Designing an antibody against a phage head-tail adaptor

How does an antibody recognize a surface where acidic and basic side chains lie among aromatic and aliphatic ones? Charged groups give up water when an interface closes over them, so they generally need polar partners, while nonpolar patches need a close fit. This mixed chemistry is the problem posed by our target, an SPP1 family predicted phage head-tail adaptor from Bacillota.

Target sequence: MRYNKIIHLISTTITQDEWGNEIETRTERKVFANENSIGSSEYYNAASQGLRPEVKFEIRSVEYDGEKEIKFDGTIYNIIRSQKMGARTILTCERVNGDV

Starting antibody Fv: VH: EVQLVESGGGLVQPGGSLRLSCAASGYTSTESYMHWVRQAPGKGLEWVARVDLEDLDTSYNQKFKGRFTLSVDNSKNTAYLQMNSLRAEDTAVYYCARGALYWWGQGTLVTVSS VL: DIQMTQSPSSLSASVGDRVTITCRSSQSVDDEDGYYLIHWYQQKPGKAPKLLIYTVSLLQSGVPSRFSGSGSGTDFTLTISSLQPEDFATYFCSQLYDDRATFGQGTKVEIK

A model of the two together, with the target as the first chain:
Amino acid sequence: MRYNKIIHLISTTITQDEWGNEIETRTERKVFANENSIGSSEYYNAASQGLRPEVKFEIRSVEYDGEKEIKFDGTIYNIIRSQKMGARTILTCERVNGDV
Amino acid sequence: EVQLVESGGGLVQPGGSLRLSCAASGYTSTESYMHWVRQAPGKGLEWVARVDLEDLDTSYNQKFKGRFTLSVDNSKNTAYLQMNSLRAEDTAVYYCARGALYWWGQGTLVTVSS
Amino acid sequence: DIQMTQSPSSLSASVGDRVTITCRSSQSVDDEDGYYLIHWYQQKPGKAPKLLIYTVSLLQSGVPSRFSGSGSGTDFTLTISSLQPEDFATYFCSQLYDDRATFGQGTKVEIK
Repeated sequence: MRYNKIIHLISTTITQDEWGNEIETRTERKVFANENSIGSSEYYNAASQGLRPEVKFEIRSVEYDGEKEIKFDGTIYNIIRSQKMGARTILTCERVNGDV
Repeated sequence: EVQLVESGGGLVQPGGSLRLSCAASGYTSTESYMHWVRQAPGKGLEWVARVDLEDLDTSYNQKFKGRFTLSVDNSKNTAYLQMNSLRAEDTAVYYCARGALYWWGQGTLVTVSS
Repeated sequence: DIQMTQSPSSLSASVGDRVTITCRSSQSVDDEDGYYLIHWYQQKPGKAPKLLIYTVSLLQSGVPSRFSGSGSGTDFTLTISSLQPEDFATYFCSQLYDDRATFGQGTKVEIK
């Protein structure tokens, strides 16, 4: 499959201004990805525990720098698992704080 | 964001040895790659080696015939390039780079001269 | 190893010109997915290379949109749509394939 999707790998840094207020700085880096679905067994196991894993992305392993979040189609996801399989890395993603 | 600072360059006589350091800051993830790339004065870029920071697997440009050894101390976020049996043609600015050659340091100059 | 050949080696241009630089690899550098780790860098004298375009066509953050990249197979192109005074520099392409990297020899862009 061609890597035909774009995701944004997100790094977040928290600093303080001169008055002690926290400032969140977020940087994003586009990468090409292959989108994979969540398997039925994986979905049912997570749903029984109240979790909602939504999507997996395959990227080239050299693209990954250990980020913990991604953006895809305007939605922010946590990377809850990264699995390196040689030259390819699978990122399992769950929507960030979907309640509220 | 990641920042890379090379050090350890200097003047060395032919046949000598030198160890370069590349210190990374900004975060501590080992799910990434580090490279060394050099540039002789007035010349293009030449890839030297890379290491996978997670499993420590290395790959080298065979041009150096085992004279250069890349190593890593992840507790210090630092990669090293041990250069042995140096020759005049090894004179160059040595850069470290991270990821798929996305982030680069400013380089450290190595001069090999009698 | 894969050879990367840039063309031209140098060029002279005026502010406002459209500039095109090409790189050709000695063999295809994808792994059957059409995924090419082809990057473009700008380098000014005494400075480290600066990433402009990565993975053929992705624009690095903070790089002006007048820079663009394209290509597939063995042929890749960097385009500057309207040259600015700060764009006079040397440009390099790179590839990563099979755990190794190589670079083109560079293209010097000079004031006409």

All structures and binding outcomes here are computational estimates, and none has been measured. Residues are numbered sequentially along each chain, not by an antibody convention. Each variant is built on and compared with the baseline, the best design up to that point.

Variant 1 is heavy Y27N + light Y35W. Heavy Tyr27, in CDR-H1, rests against target Asp65. Light Tyr35, in CDR-L1, contacts target Tyr3, Phe32, Arg60 and Glu63, and hydrogen bonds to Glu63. The pair is predicted to be neutral, and the baseline stands. Heavy Asn27 hydrogen bonds to target Asp65, while light Trp35 keeps much of the old packing and reaches target Ile59. Both light Trp35 and light Thr55 lack a hydrogen bond to target Glu63, so gains and losses may cancel.

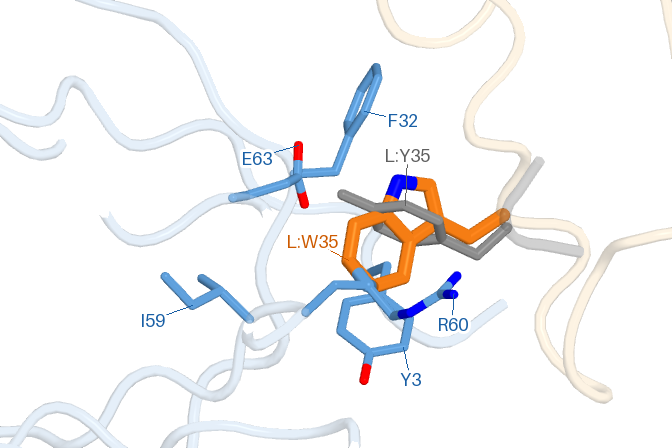
Light Y35W beside target Tyr3, Phe32, Ile59, Arg60 and Glu63, with the old side chain gray, the new one orange and target residues blue. The close-ups each come from a single predicted structure, whose polar contacts are dashed; some don't hold up in repeat predictions, and the text doesn't count them.

Variant 2 is heavy E31D + heavy Y102S. Glu31, in CDR-H1, touches target Tyr64, hydrogen bonds to Ser82 and pairs backbones with Gly66. Tyr102, in CDR-H3, lies against target Glu63 and hydrogen bonds to it. This variant is expected to be a much weaker binder and is dropped. No reliable complex emerges. A shorter acid may fall short of target Ser82, and serine cannot fill the space of a ring, but the effects cannot be separated.

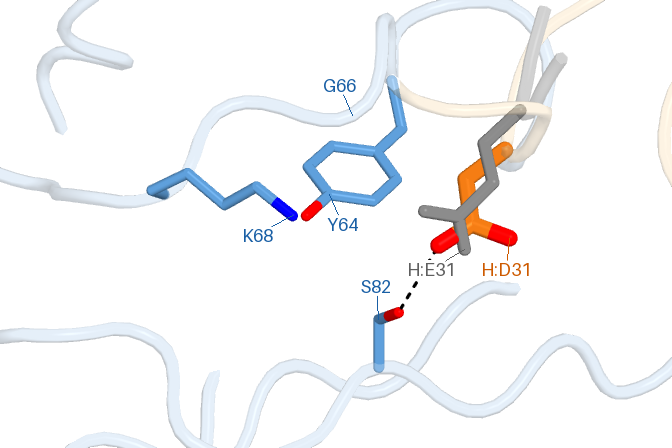
Heavy E31D with target Tyr64, Gly66, Lys68 and Ser82.

Variant 3 is light D33S + light L37Y, both in CDR-L1. Asp33 touches target Tyr3 and forms a salt bridge with Arg88, while Leu37 meets target Val62. The variant is predicted to bind more weakly and is set aside. Ser33 retains the Tyr3 contact, and Tyr37 spreads across target Arg60, Val62 and Glu63. However, target Arg88 loses its salt bridges to light positions 31 and 33, and light Thr55 loses its hydrogen bond to target Glu63. The added packing probably cannot repay these polar losses.

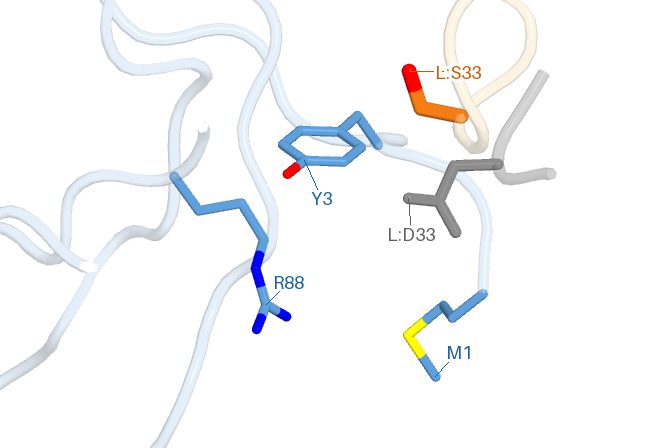
Light D33S with target Met1, Tyr3 and Arg88.

Variant 4 is light G34D, at a CDR-L1 glycine with no persistent target contact. The substitution is predicted to be beneficial and enters the baseline. Asp34 makes no lasting contact either, but light Asp33 gains a salt bridge to target Arg60. Heavy Tyr27 reaches target Ser11 and the Asp65 backbone, while heavy Tyr102 gives up its hydrogen bond to target Glu63. The benefit seems indirect: aspartate may restrain the loop or add negative charge near the target's arginines.

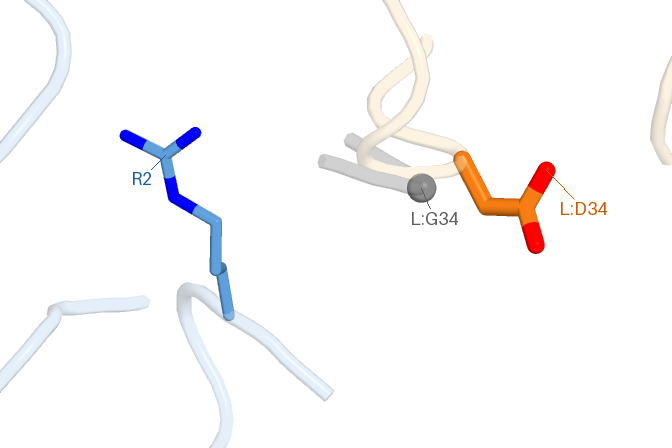
Light G34D with target Arg2.

Variant 5 is heavy Y33V + heavy R98Y. Tyr33, in CDR-H1, covers target Ser61 and Val62 and hydrogen bonds to Lys84. Arg98, in CDR-H3, forms a salt bridge with target Asp65. The variant is predicted to bind far more weakly and is discarded. Its placement on the target is uncertain. Valine lacks tyrosine's reach and hydroxyl, and tyrosine lacks arginine's charge, so either substitution could be responsible.

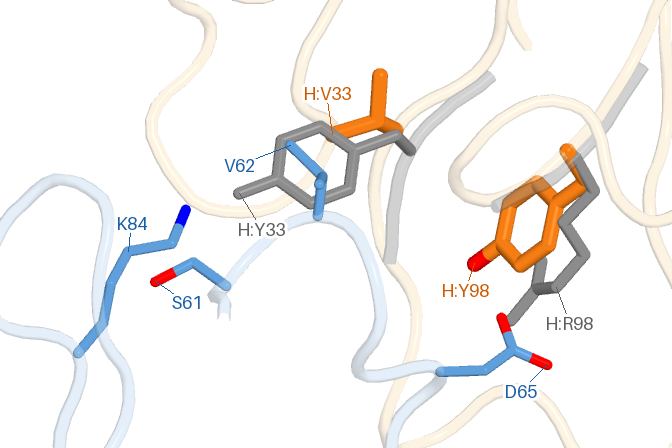
Heavy Y33V + heavy R98Y laid onto the earlier design's pose, with target Ser61, Val62, Asp65 and Lys84.

Variant 6 is heavy Y102F + light L58Y. Heavy Tyr102 now contacts target Arg29 and Glu63, and light Leu58, in CDR-L2, sits against target Lys30 and Phe32. The pair is predicted to be strongly deleterious, so the baseline stays. Heavy Phe102 keeps only Arg29, while light Tyr58 retains both of leucine's partners. Heavy Tyr27 leaves target Ser11, and heavy Trp103 trades packing for a hydrogen bond at target Asp65. The missing hydroxyl or the bulkier ring may matter, but these modest shifts do not explain so large an effect.

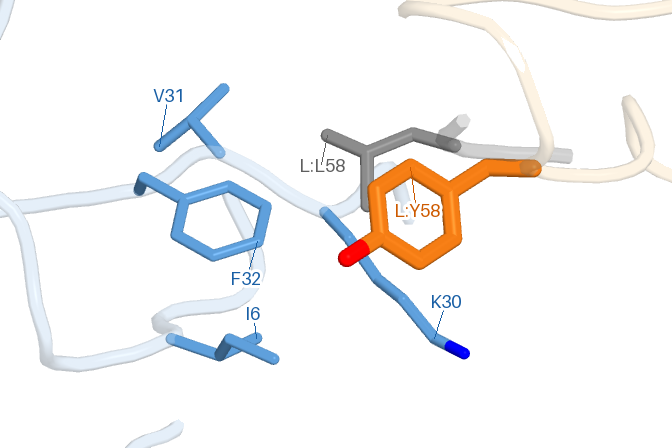
Light L58Y with target Ile6, Lys30, Val31 and Phe32.

Variant 7 is heavy M34L + light L58I. Heavy Met34, in CDR-H1, has no regular target partner, and light Leu58 touches target Lys30 and Phe32. Predicted binding is essentially unchanged, and neither substitution is kept. Heavy Leu34 also makes no contact, and light Ile58 preserves the packing, probably because it matches leucine in size and hydrophobicity. Notice that the salt bridge from heavy Arg98 to target Asp65 disappears without an apparent cost.

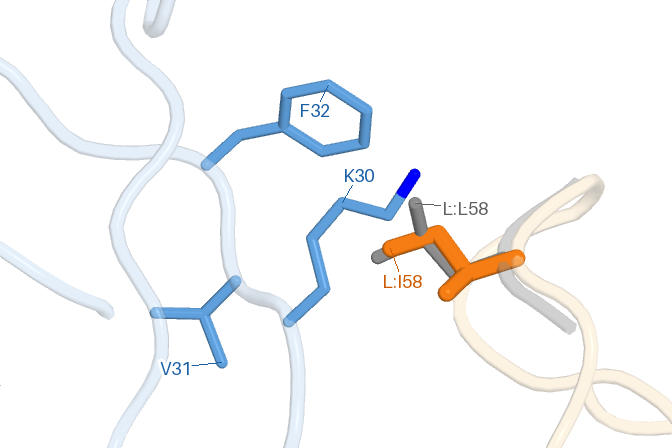
Light L58I with target Lys30, Val31 and Phe32.

Variant 8 is heavy R98S, which replaces the arginine paired with target Asp65 in the baseline. A much weaker binder is expected, and the substitution is rejected. The model finds no dependable binding orientation. This single change isolates the importance of Arg98 and could account for variant 5. Since variant 7 tolerates losing the salt bridge itself, arginine probably contributes more broadly, through its charge or by supporting the shape of CDR-H3.

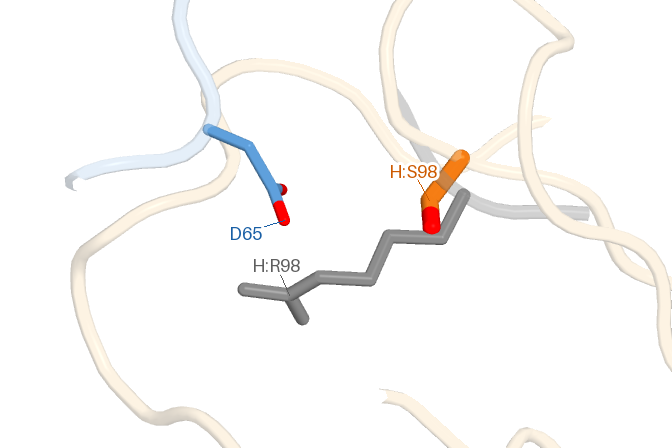
Heavy R98S laid onto the earlier design's pose, with target Asp65.

Variant 9 is heavy Y27S + heavy W103R. Tyr27 contacts target Ser11, Asp65 and Gly66 and hydrogen bonds to the backbone from Asp65 to Glu67. Trp103, in CDR-H3, leans on target Asp65. The combination is predicted to be deleterious and is not adopted. Ser27 only grazes target Ser11 and Thr12, Arg103 finds no stable partner, and heavy Tyr33 loses its hydrogen bond to target Lys84. Despite new contacts from heavy Arg98 and Ala100, the likely cause is poorer coverage of the loop around target Asp65.

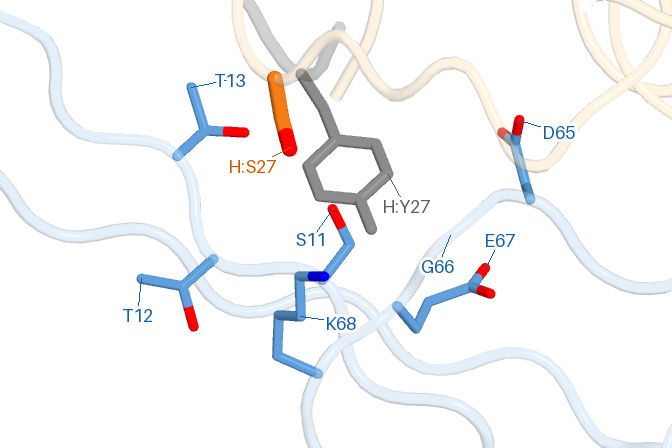
Heavy Y27S with target Ser11 to Thr13 and Asp65 to Lys68.

Variant 10 is light Y54G. This framework tyrosine touches target Arg29 and hydrogen bonds to the Lys30 backbone. The substitution is predicted to be neutral, leaving the baseline in place. Glycine makes neither contact, and heavy Tyr27 and Trp103 withdraw from target Asp65. Meanwhile, heavy Glu1 meets target Thr27, heavy Arg98 settles against target Asp65, and heavy Ala100 pairs backbones with target Val62. This rearrangement may compensate, showing that a residue in contact need not be essential.

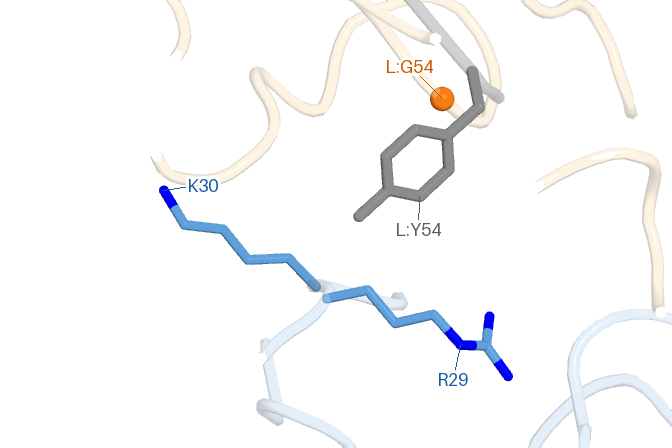
Light Y54G with target Arg29 and Lys30.

Variant 11 is heavy S29Q + light D33E. Heavy Ser29, in CDR-H1, touches target Gly66. Light Asp33 contacts target Arg2 and Tyr3 and forms salt bridges with Arg60 and Arg88. Weaker binding is predicted, and the pair is left behind. Heavy Gln29 still meets Gly66, though heavy Tyr27 loses target Ser11 and its bond to the Glu67 backbone. Light Glu33 pairs with Arg2 instead of Arg60 and Arg88, and heavy Asp55 gains a salt bridge to target Lys84. The longer acid may misplace its charge, although the glutamine could also contribute.

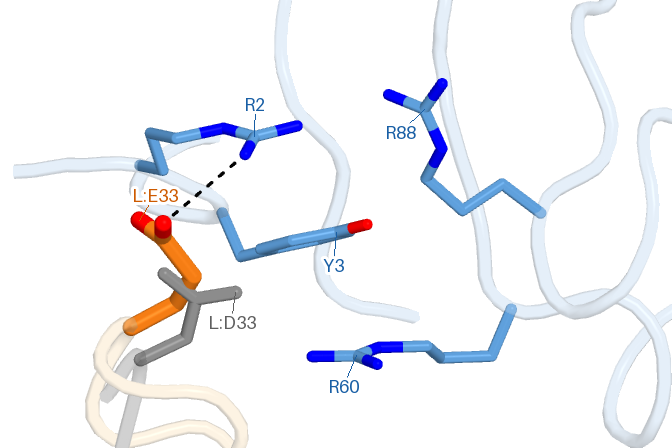
Light D33E with target Arg2, Tyr3, Arg60 and Arg88.

Variant 12 is light T55Y. Thr55, in CDR-L2, lies against target Phe32 and hydrogen bonds to Glu63. This substitution is predicted to be severely deleterious and is not retained. No convincing bound arrangement is found. Crowding is the likely reason, since a large ring must fit where a small side chain already meets the target.

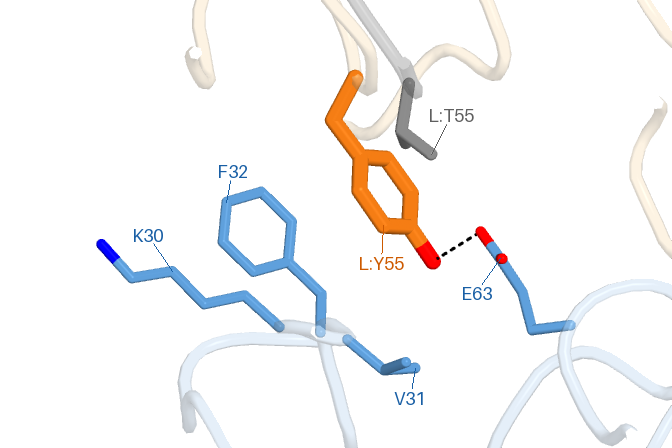
Light T55Y with target Lys30, Val31, Phe32 and Glu63.

Variant 13 is light T55I + light L58I. Both original residues touch target Phe32, with Thr55 also bonding to target Glu63 and Leu58 reaching target Lys30. The variant is expected to be a weaker binder, so the baseline holds. The isoleucines keep the packing, but Ile55 cannot hydrogen bond to Glu63, which gains heavy Tyr102 as a partner. Light Tyr35 loses packing against target Glu63, and light Asp33 its bridge to target Arg60. Because L58I is tolerated in variant 7, suspicion falls on Ile55. Its nonpolar bulk may matter, since variant 1 loses the same hydrogen bond without a net penalty.

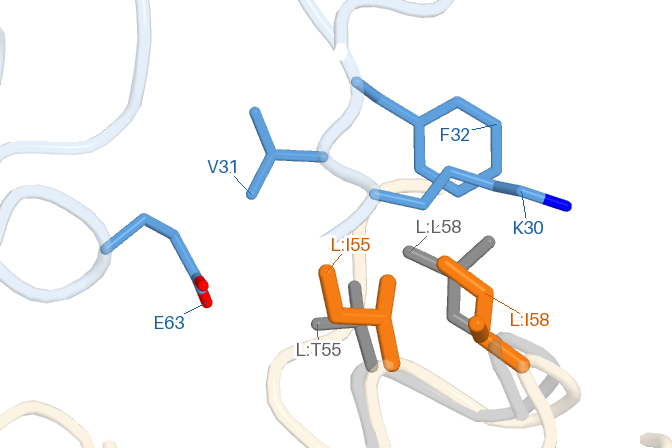
Light T55I + light L58I with target Lys30, Val31, Phe32 and Glu63.

Variant 14 is heavy Y33D + light D33L. Heavy Tyr33 engages target Ser61, Val62 and Lys84, while light Asp33 touches target Arg2 and Tyr3 and pairs with Arg60 and Arg88. Predicted binding is far weaker, and the variant is dropped. The complex cannot be modelled with confidence. Aspartate removes a broad packing surface, and leucine cannot balance the arginines' charge, so either or both may be at fault.

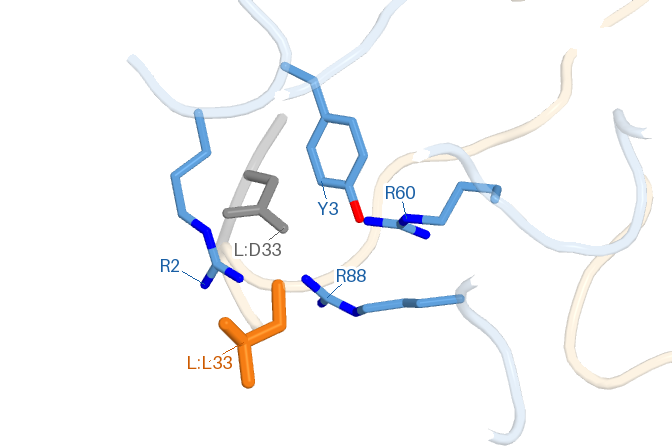
Light D33L laid onto the earlier design's pose, with target Arg2, Tyr3, Arg60 and Arg88.

Variant 15 is heavy E54Q + heavy G99A. Glu54, in CDR-H2, only brushes target Lys84, and Gly99, in CDR-H3, has marginal contact with target Val62. The variant is predicted to bind much more tightly and becomes the baseline. Gln54 remains peripheral, while Ala99 sits against target Asp65. Heavy Glu1 gains target Thr27 and heavy Tyr27 adds packing against target Glu67, though some contacts with target Asp65 and Arg29 lapse. Alanine may fill a small gap and stiffen CDR-H3, but removing the charge at heavy position 54 could also help, and neither is tested alone.

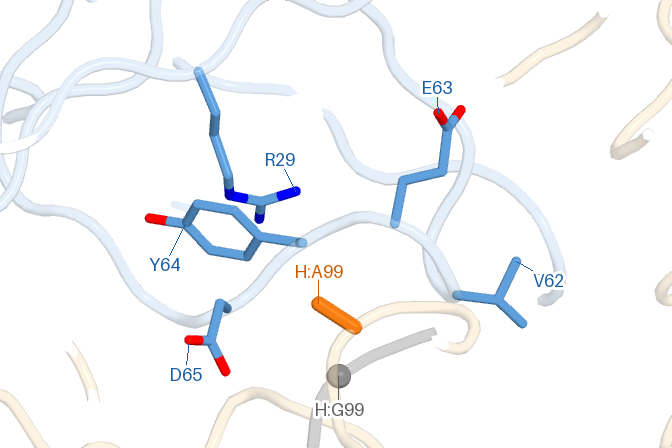
Heavy G99A with target Arg29 and Val62 to Asp65.

The best design overall is variant 15, which carries light G34D + heavy E54Q + heavy G99A. It has a confidently modelled interface and is expected to be a much stronger binder than the starting antibody.

Final sequence: VH: EVQLVESGGGLVQPGGSLRLSCAASGYTSTESYMHWVRQAPGKGLEWVARVDLQDLDTSYNQKFKGRFTLSVDNSKNTAYLQMNSLRAEDTAVYYCARAALYWWGQGTLVTVSS VL: DIQMTQSPSSLSASVGDRVTITCRSSQSVDDEDDYYLIHWYQQKPGKAPKLLIYTVSLLQSGVPSRFSGSGSGTDFTLTISSLQPEDFATYFCSQLYDDRATFGQGTKVEIK

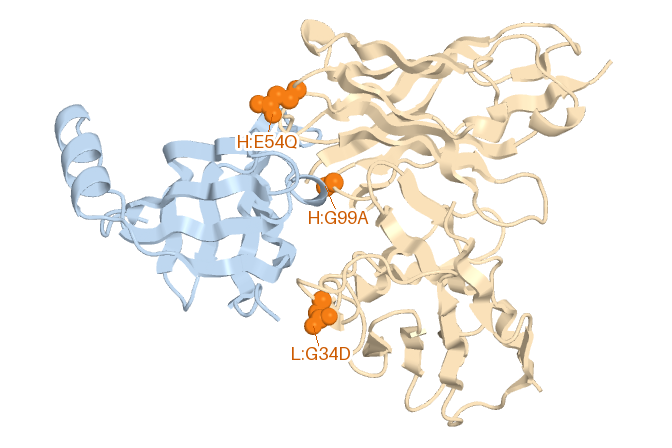
The final complex, with the target pale blue, the antibody pale orange and side chains that differ from the start shown as orange spheres.

What does this target want? Around its Val62 to Glu67 stretch, the predictions favor arginine at heavy 98, facing Asp65, and alanine at heavy 99, accompanied by glutamine at heavy 54. They also support keeping heavy Glu31, Tyr33, Tyr102 and Trp103, although these are changed only in pairs. Heavy 27 seems to accept tyrosine or asparagine, both able to hydrogen bond to the target backbone.

Toward target Arg2, Arg60 and Arg88, the predictions favor an acidic CDR-L1, with aspartate at light 33 and 34, beside an aromatic residue at light 35. Near target Phe32 and Glu63, they favor a small polar threonine at light 55 and a medium aliphatic side chain at light 58, while light Tyr54 appears dispensable. The clearest things to avoid are removing heavy Arg98 and enlarging light Thr55. Every variant that replaces heavy Tyr33, heavy Tyr102 or light Asp33 is also predicted to bind more weakly.